# Mutating a minibinder against flagellar protein FliT

Target, FliT from Bacillales: MSVDDYLDLLNYAKAINDGQWQADIIERLKNLPAASAQKQREESVRELWVQFDDVNAVLVELFNKLRENEPTEDQNSLKEKIWELKLERIRLAKRIQSKYIGIR

Starting binder: SEEEEAKRIFKRLKEFALYALRRFMVMIAKLDLDEETIEEALKVFKKVMQILEDSSPEDLKKNKKEVFKIIDEIMEVVDEVLMKYSEEEGGS

Co-folded model of the target and the binder:
Amino acid sequence: MSVDDYLDLLNYAKAINDGQWQADIIERLKNLPAASAQKQREESVRELWVQFDDVNAVLVELFNKLRENEPTEDQNSLKEKIWELKLERIRLAKRIQSKYIGIR
Amino acid sequence: SEEEEAKRIFKRLKEFALYALRRFMVMIAKLDLDEETIEEALKVFKKVMQILEDSSPEDLKKNKKEVFKIIDEIMEVVDEVLMKYSEEEGGS
């Protein structure tokens, strides 16, 4: 996890007023000597994370269409696409998890 | 050693879970959700992360499959939020 990622999480912990989570994130930032190894692990899986983010972005678009009852597509077609993307997200998450576990 | 391998695996799972949660937080922020729904999701994410922080390598040996399923539980929470989001506006 990069410094930018920890800072994003710190902002979320601050927004929900979680002092313990804030303290935990700050402590991880203080231990940055391991950050270069973590950055290397992130880069080895970067393409998969990009695909994960892309799937999430499309899911948001499809759920917005579902919520608004967009007449441009059949509701059953939207639900099928959502189901397919949920499956792809699971497959990507498992692949990313496997790469994290395999990195020494 | 088996103990060192378990510690390494658990450390990697925590790293993966933190990155996955960050991605989901960004996704949820793009939705026009009410604050109550967001707070409920964040409470569950906090509980999951607390389980990972409180877990030991011994827990990994004892409950290996359940520890690996933590990410599936996070994704299920996200899916519940998305379904709730799509259903809340079905009458408007």

All structures and binding outcomes here are computed predictions, with no experiment behind them.

## R8W and M25T

The complex bearing R8W and M25T is predicted to be looser than with the starting binder, our initial reference. Binder R8 sits near the like-charged target R104, whereas W8 meets target R28 in a displaced pose. M25 nestles against target L9, Y12 and W21, which the short, polar threonine fails to hold. Binder E15 also loses its salt bridge to target R41. Either mutation could be responsible, and neither is kept.

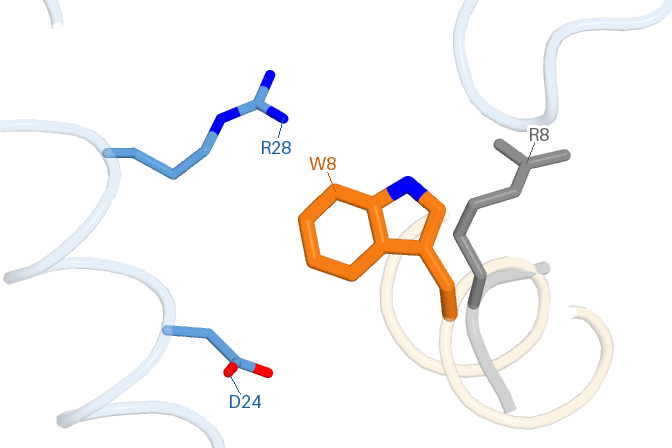
R8W near target D24 and R28, with the old binder overlaid on the new pose (old side chain gray, new orange, target residues blue). Here and below, any dashes link polar atoms that lie close in one sampled model; the text goes by what most predictions agree on, which may be fewer bonds.

## F16L, A29F and E53A

Predicted binding after F16L, A29F and E53A deteriorates sharply. In the reference, binder F16 on helix 1 lies among target W49, A93, I96, Q97 and Y100, A29 grazes target Y12, and E53 on helix 2 forms a salt bridge with target R28. The mutant cannot be placed reliably, so the lost ring, added bulk and lost charge all remain suspects.

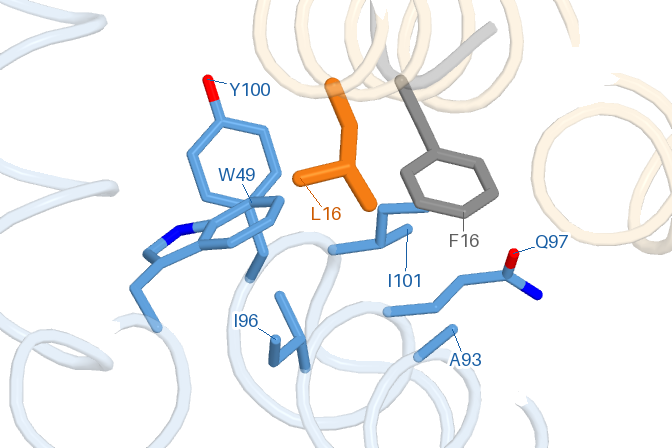
F16L among target W49, A93, I96, Q97 and Y100.

## L13G and F16L

Owing to L13G and F16L, the modelled complex weakens. Binder L13 rests against target Q97 and I101, while glycine only brushes I101 and may destabilize helix 1. L16 keeps most of phenylalanine's neighbors but loses target A93. Thinner hydrophobic packing is a plausible cause, at either position or both.

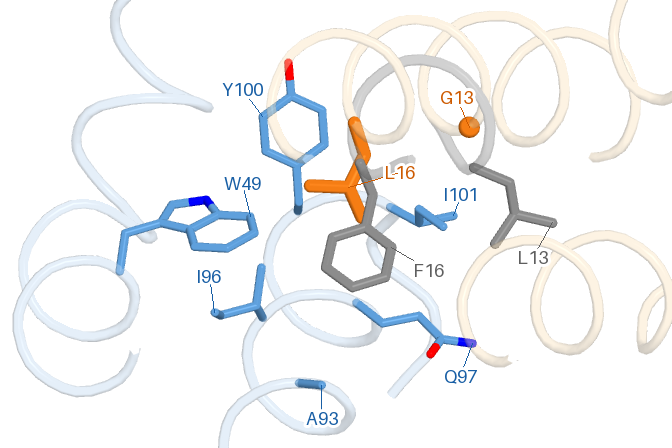
F16L and L13G with target W49, A93, Q97 and I101.

## E15Y and L18F

With E15Y and L18F, the complex is expected to be looser than the reference. Binder E15 pairs with target R41 and leans on target Y100. The uncharged tyrosine instead meets target Y12, A15 and I16 as the binder repositions. L18 touches target M1, but F18 finds no lasting partner. The lost salt bridge may have helped orient helix 1.

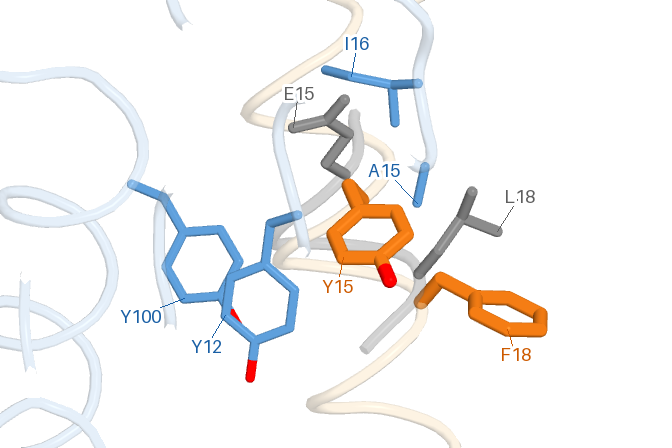
E15Y and L18F with target Y12, A15, I16 and Y100, the old binder overlaid on the new pose.

## L13R, A20H and E89T

Computed binding after L13R, A20H and E89T deteriorates greatly, and no dependable pose emerges. Judging from the reference, arginine brings a charge beside target I101, histidine may crowd target W49, and threonine shortens a helix 3 side chain that reaches target R67. Their effects cannot be separated.

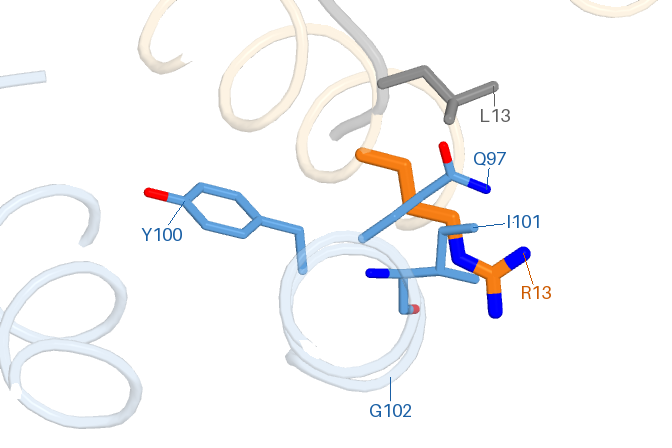
L13R near target Q97, Y100 and I101, with the mutant overlaid on the reference pose.

## F16P, R23T and K30A

Owing to F16P, R23T and K30A, the predicted complex weakens severely, and its geometry is uncertain. Proline removes the well-surrounded F16 ring and probably distorts helix 1. Threonine cannot reproduce binder R23's salt bridge to target D53 and is unlikely to span target W49 and F52. Binder K30 has no persistent contact to lose.

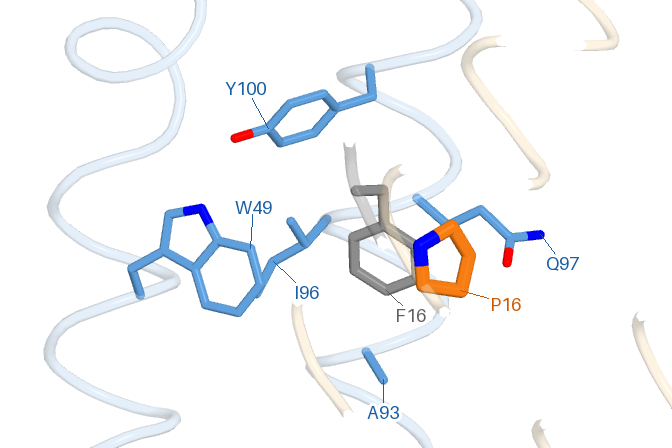
F16P among target W49, I96 and Y100, with the mutant overlaid on the reference pose.

## E5W, L13N and M25V

The complex bearing E5W, L13N and M25V is predicted to be about as tight as the reference. W5 gives up the salt bridge to target R104, and V25 lets go of target L9, Y12 and W21. N13 stays against target I101 and hydrogen bonds to target Q97. Either the lost contacts are dispensable or new ones compensate. The reference is unchanged.

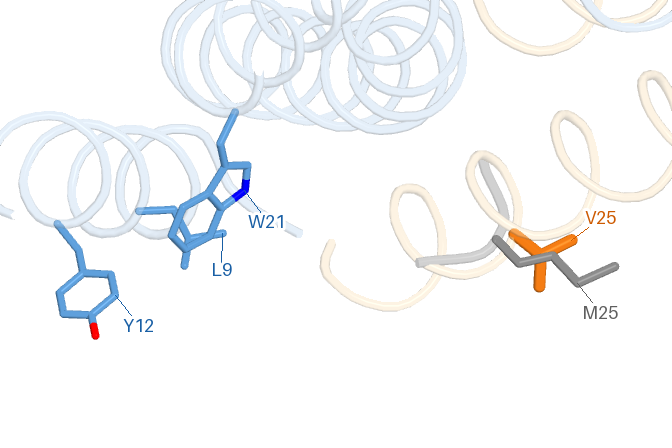
M25V beside target L9, Y12 and W21.

## A20V and Y85E

Modelled binding after A20V and Y85E deteriorates. Binder Y85 on helix 3 lies against target N64 and R67 and hydrogen bonds to both. Glutamate holds neither, although its charge complements arginine. V20, despite being larger than alanine, makes less contact with target W49. The missing ring and the branched valine could each contribute.

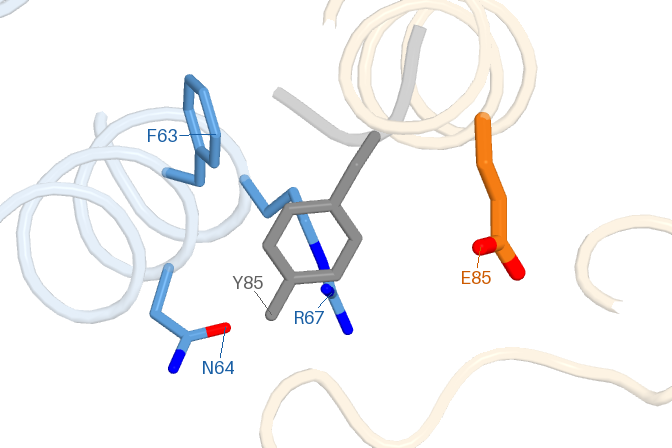
Y85E beside target F63, N64 and R67.

## I38L and Y85W

Owing to I38L and Y85W, the predicted complex strengthens. On helix 2, L38 reaches target Y12, where isoleucine has no stable partner. W85 gives up tyrosine's hydrogen bonds but covers target V60 and F63 as well as N64 and R67. Broader nonpolar coverage may explain the gain, though neither mutation is tested alone. Both are carried into the new reference.

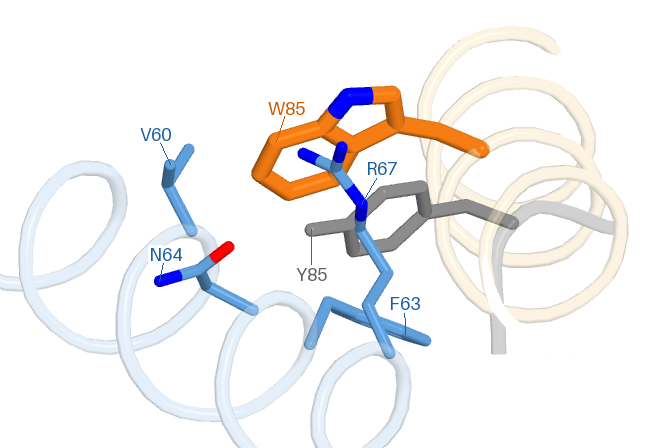
Y85W with target V60, F63, N64 and R67.

## Y19G, K64E and G90Q

With Y19G, K64E and G90Q, the complex is expected to be tighter than the reference. G19 sheds tyrosine's contacts with target M1 and E42 and only skims target W49. On helix 3, E64 meets target Q97 and I101, with a backbone hydrogen bond to Q97, whereas lysine is unengaged. Q90 turns a glancing contact with target R67 into a hydrogen bond to its backbone.

Binder R12 also gains hydrogen bonds to the backbone of target I103 and R104, while binder D72 loses its salt bridge to target K94. Removing the bulky tyrosine may let the helices settle differently, but the credit belongs to the set. This mutant becomes the reference.

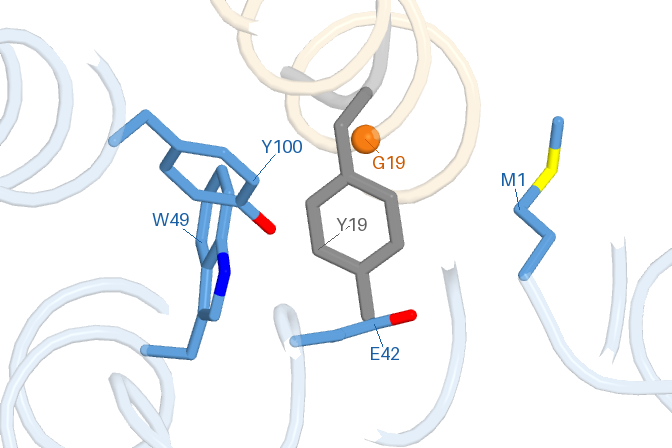
Y19G with target M1, E42, W49 and Y100.

## A20M and S86A

Predicted binding after A20M and S86A deteriorates. M20 touches target F52 as well as W49, and A86 keeps serine's contacts with target F63 and R67, so the local contacts do not explain the decline. Farther away, binder R12 loses its hydrogen bond to target R104, and binder E64 loses its bond to target Q97. Methionine may wedge the partners apart.

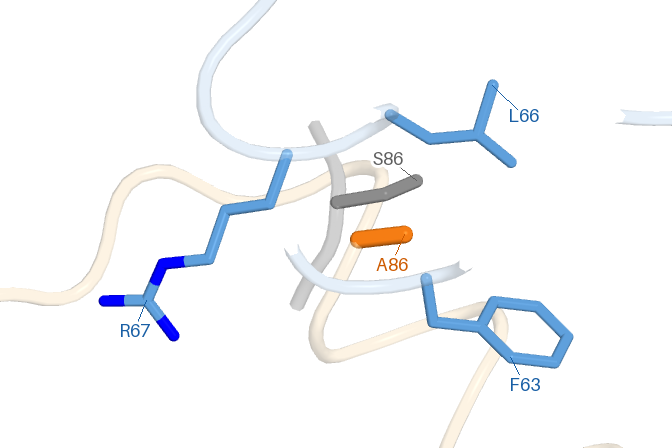
S86A near target F63, L66 and R67.

## L31F, M75L and S86G

Owing to L31F, M75L and S86G, the computed complex weakens greatly. In the binder's loop, F31 adds target F63 to leucine's contact with target V60, while L75 stays against target R89 as methionine does. G86 trades packing against target F63 and R67 for a hydrogen bond between its backbone and R67's. Binder R23 loses a salt bridge to target E42. A bulkier loop or a more flexible helix 3 could be disturbing the wider fit.

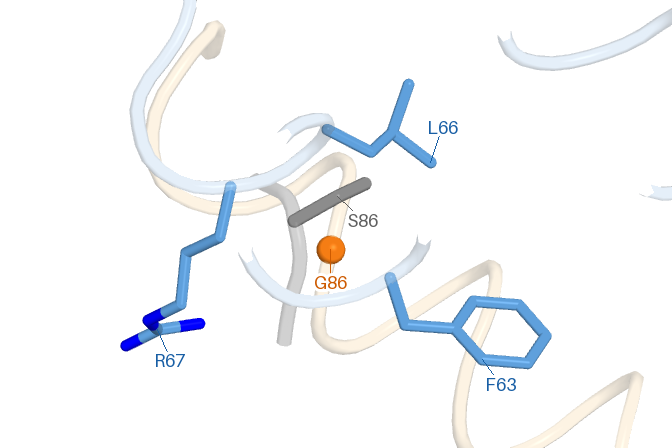
S86G near target F63, L66 and R67.

## M83E and E89G

The complex bearing M83E and E89G is predicted to be much like the reference in strength. E83 preserves methionine's contact with target F63 and adds a salt bridge to target K86. Binder E89 has no regular partner, and glycine merely grazes target R67. The added charge pair brings no evident net gain, and neither mutation is kept.

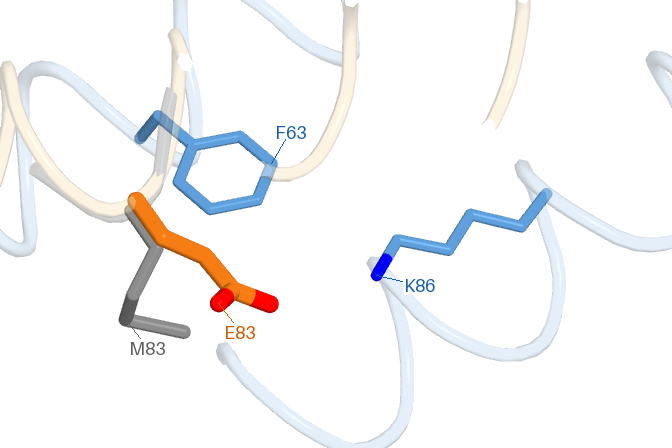
M83E with target F63 and K86.

## F68I and M83E

Modelled binding after F68I and M83E deteriorates. Binder F68 on helix 3 spreads across target I90, A93, K94 and Q97, whereas isoleucine scarcely reaches Q97. E83 again pairs with target K86. Since M83E is tolerated alongside E89G, losing the broad aromatic face is the likelier cause.

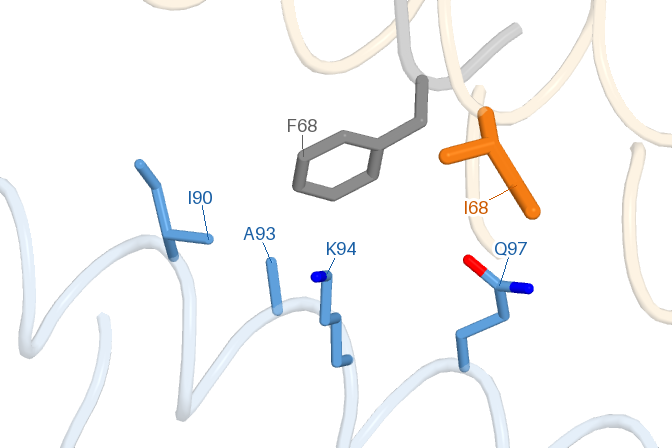
F68I with target I90, A93, K94 and Q97.

## L31G and D72Y

Owing to L31G and D72Y, the predicted complex weakens sharply. Glycine nearly abandons leucine's contact with target V60 and probably loosens the loop. Y72 reaches target I90, where aspartate has no lasting contact. Binder R12 also loses its hydrogen bonds to the backbone of target I103 and R104, suggesting that the disturbance spreads along the interface.

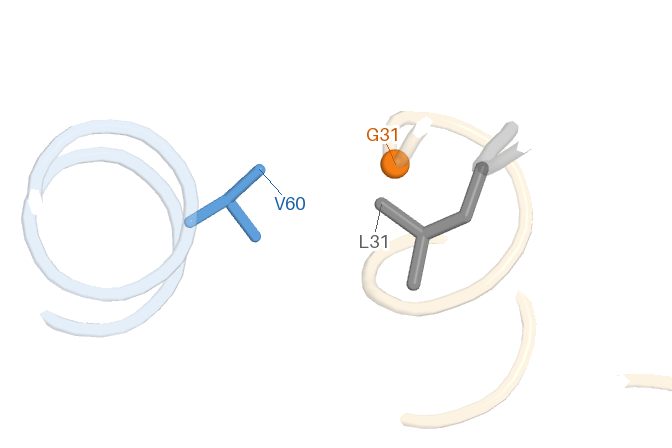
L31G beside target V60.

## D72Y and S86A

Computed binding after D72Y and S86A remains comparable, and the reference stands. Y72 again meets target I90, while A86 keeps target R67 but loses target F63. Tolerance of this pair points to L31G and A20M as the likelier liabilities in the earlier combinations.

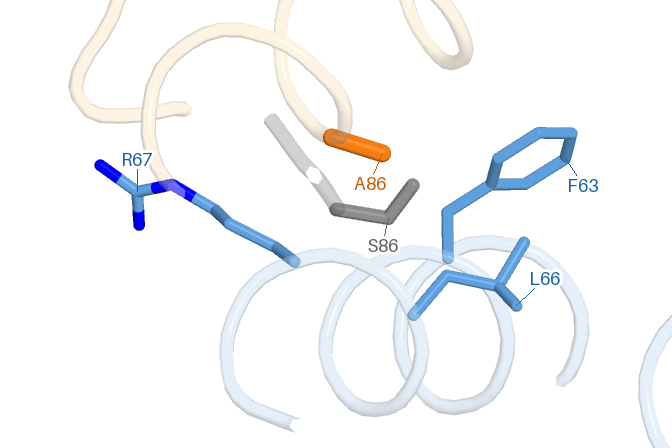
S86A with target F63, L66 and R67.

## The final design

The best design carries Y19G, I38L, K64E, Y85W and G90Q. It is predicted to bind far better than the starting binder, with a confidently modelled interface.

Final binder: SEEEEAKRIFKRLKEFALGALRRFMVMIAKLDLDEETLEEALKVFKKVMQILEDSSPEDLKKNEKEVFKIIDEIMEVVDEVLMKWSEEEQGS

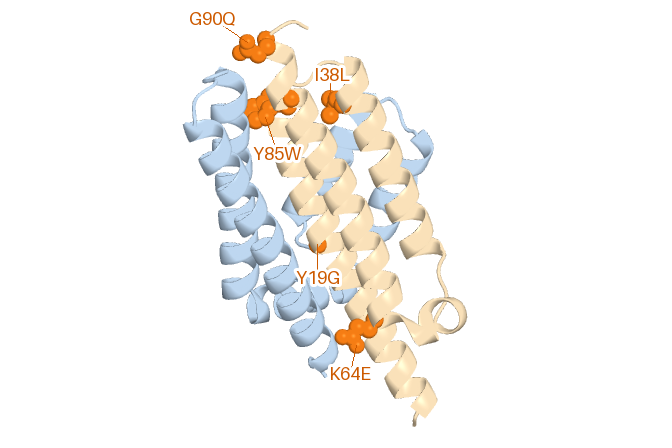
The final complex, with the target pale blue, the binder pale orange and side chains that differ from the start as orange spheres.

## What FliT wants from a binder

Because the mutations come in groups, preferences at single positions are inferences. The predictions favor aromatic side chains at binder F16, near target W49 and Y100; at F68, across target I90, A93, K94 and Q97; and at W85, over target V60, F63, N64 and R67. They also favor a medium-sized aliphatic residue at binder 31, against target V60, and small residues at binder 19 and 20, beside target W49.

Around this packing, the favored design pairs binder E15 with target R41, R23 with target E42 and D53, and E53 with target R28. Binder R12, E64 and Q90 add hydrogen bonds involving backbone atoms. Binder positions 5, 25, 72, 83 and 89 accept at least some substitutions.

The predictions disfavor shrinking the aromatic anchors, enlarging binder A20, replacing L31 with glycine or phenylalanine, and placing glycine or arginine at binder 13, proline at 16 or glycine at 86. A new local contact offers little when contacts elsewhere on the interface are lost with it.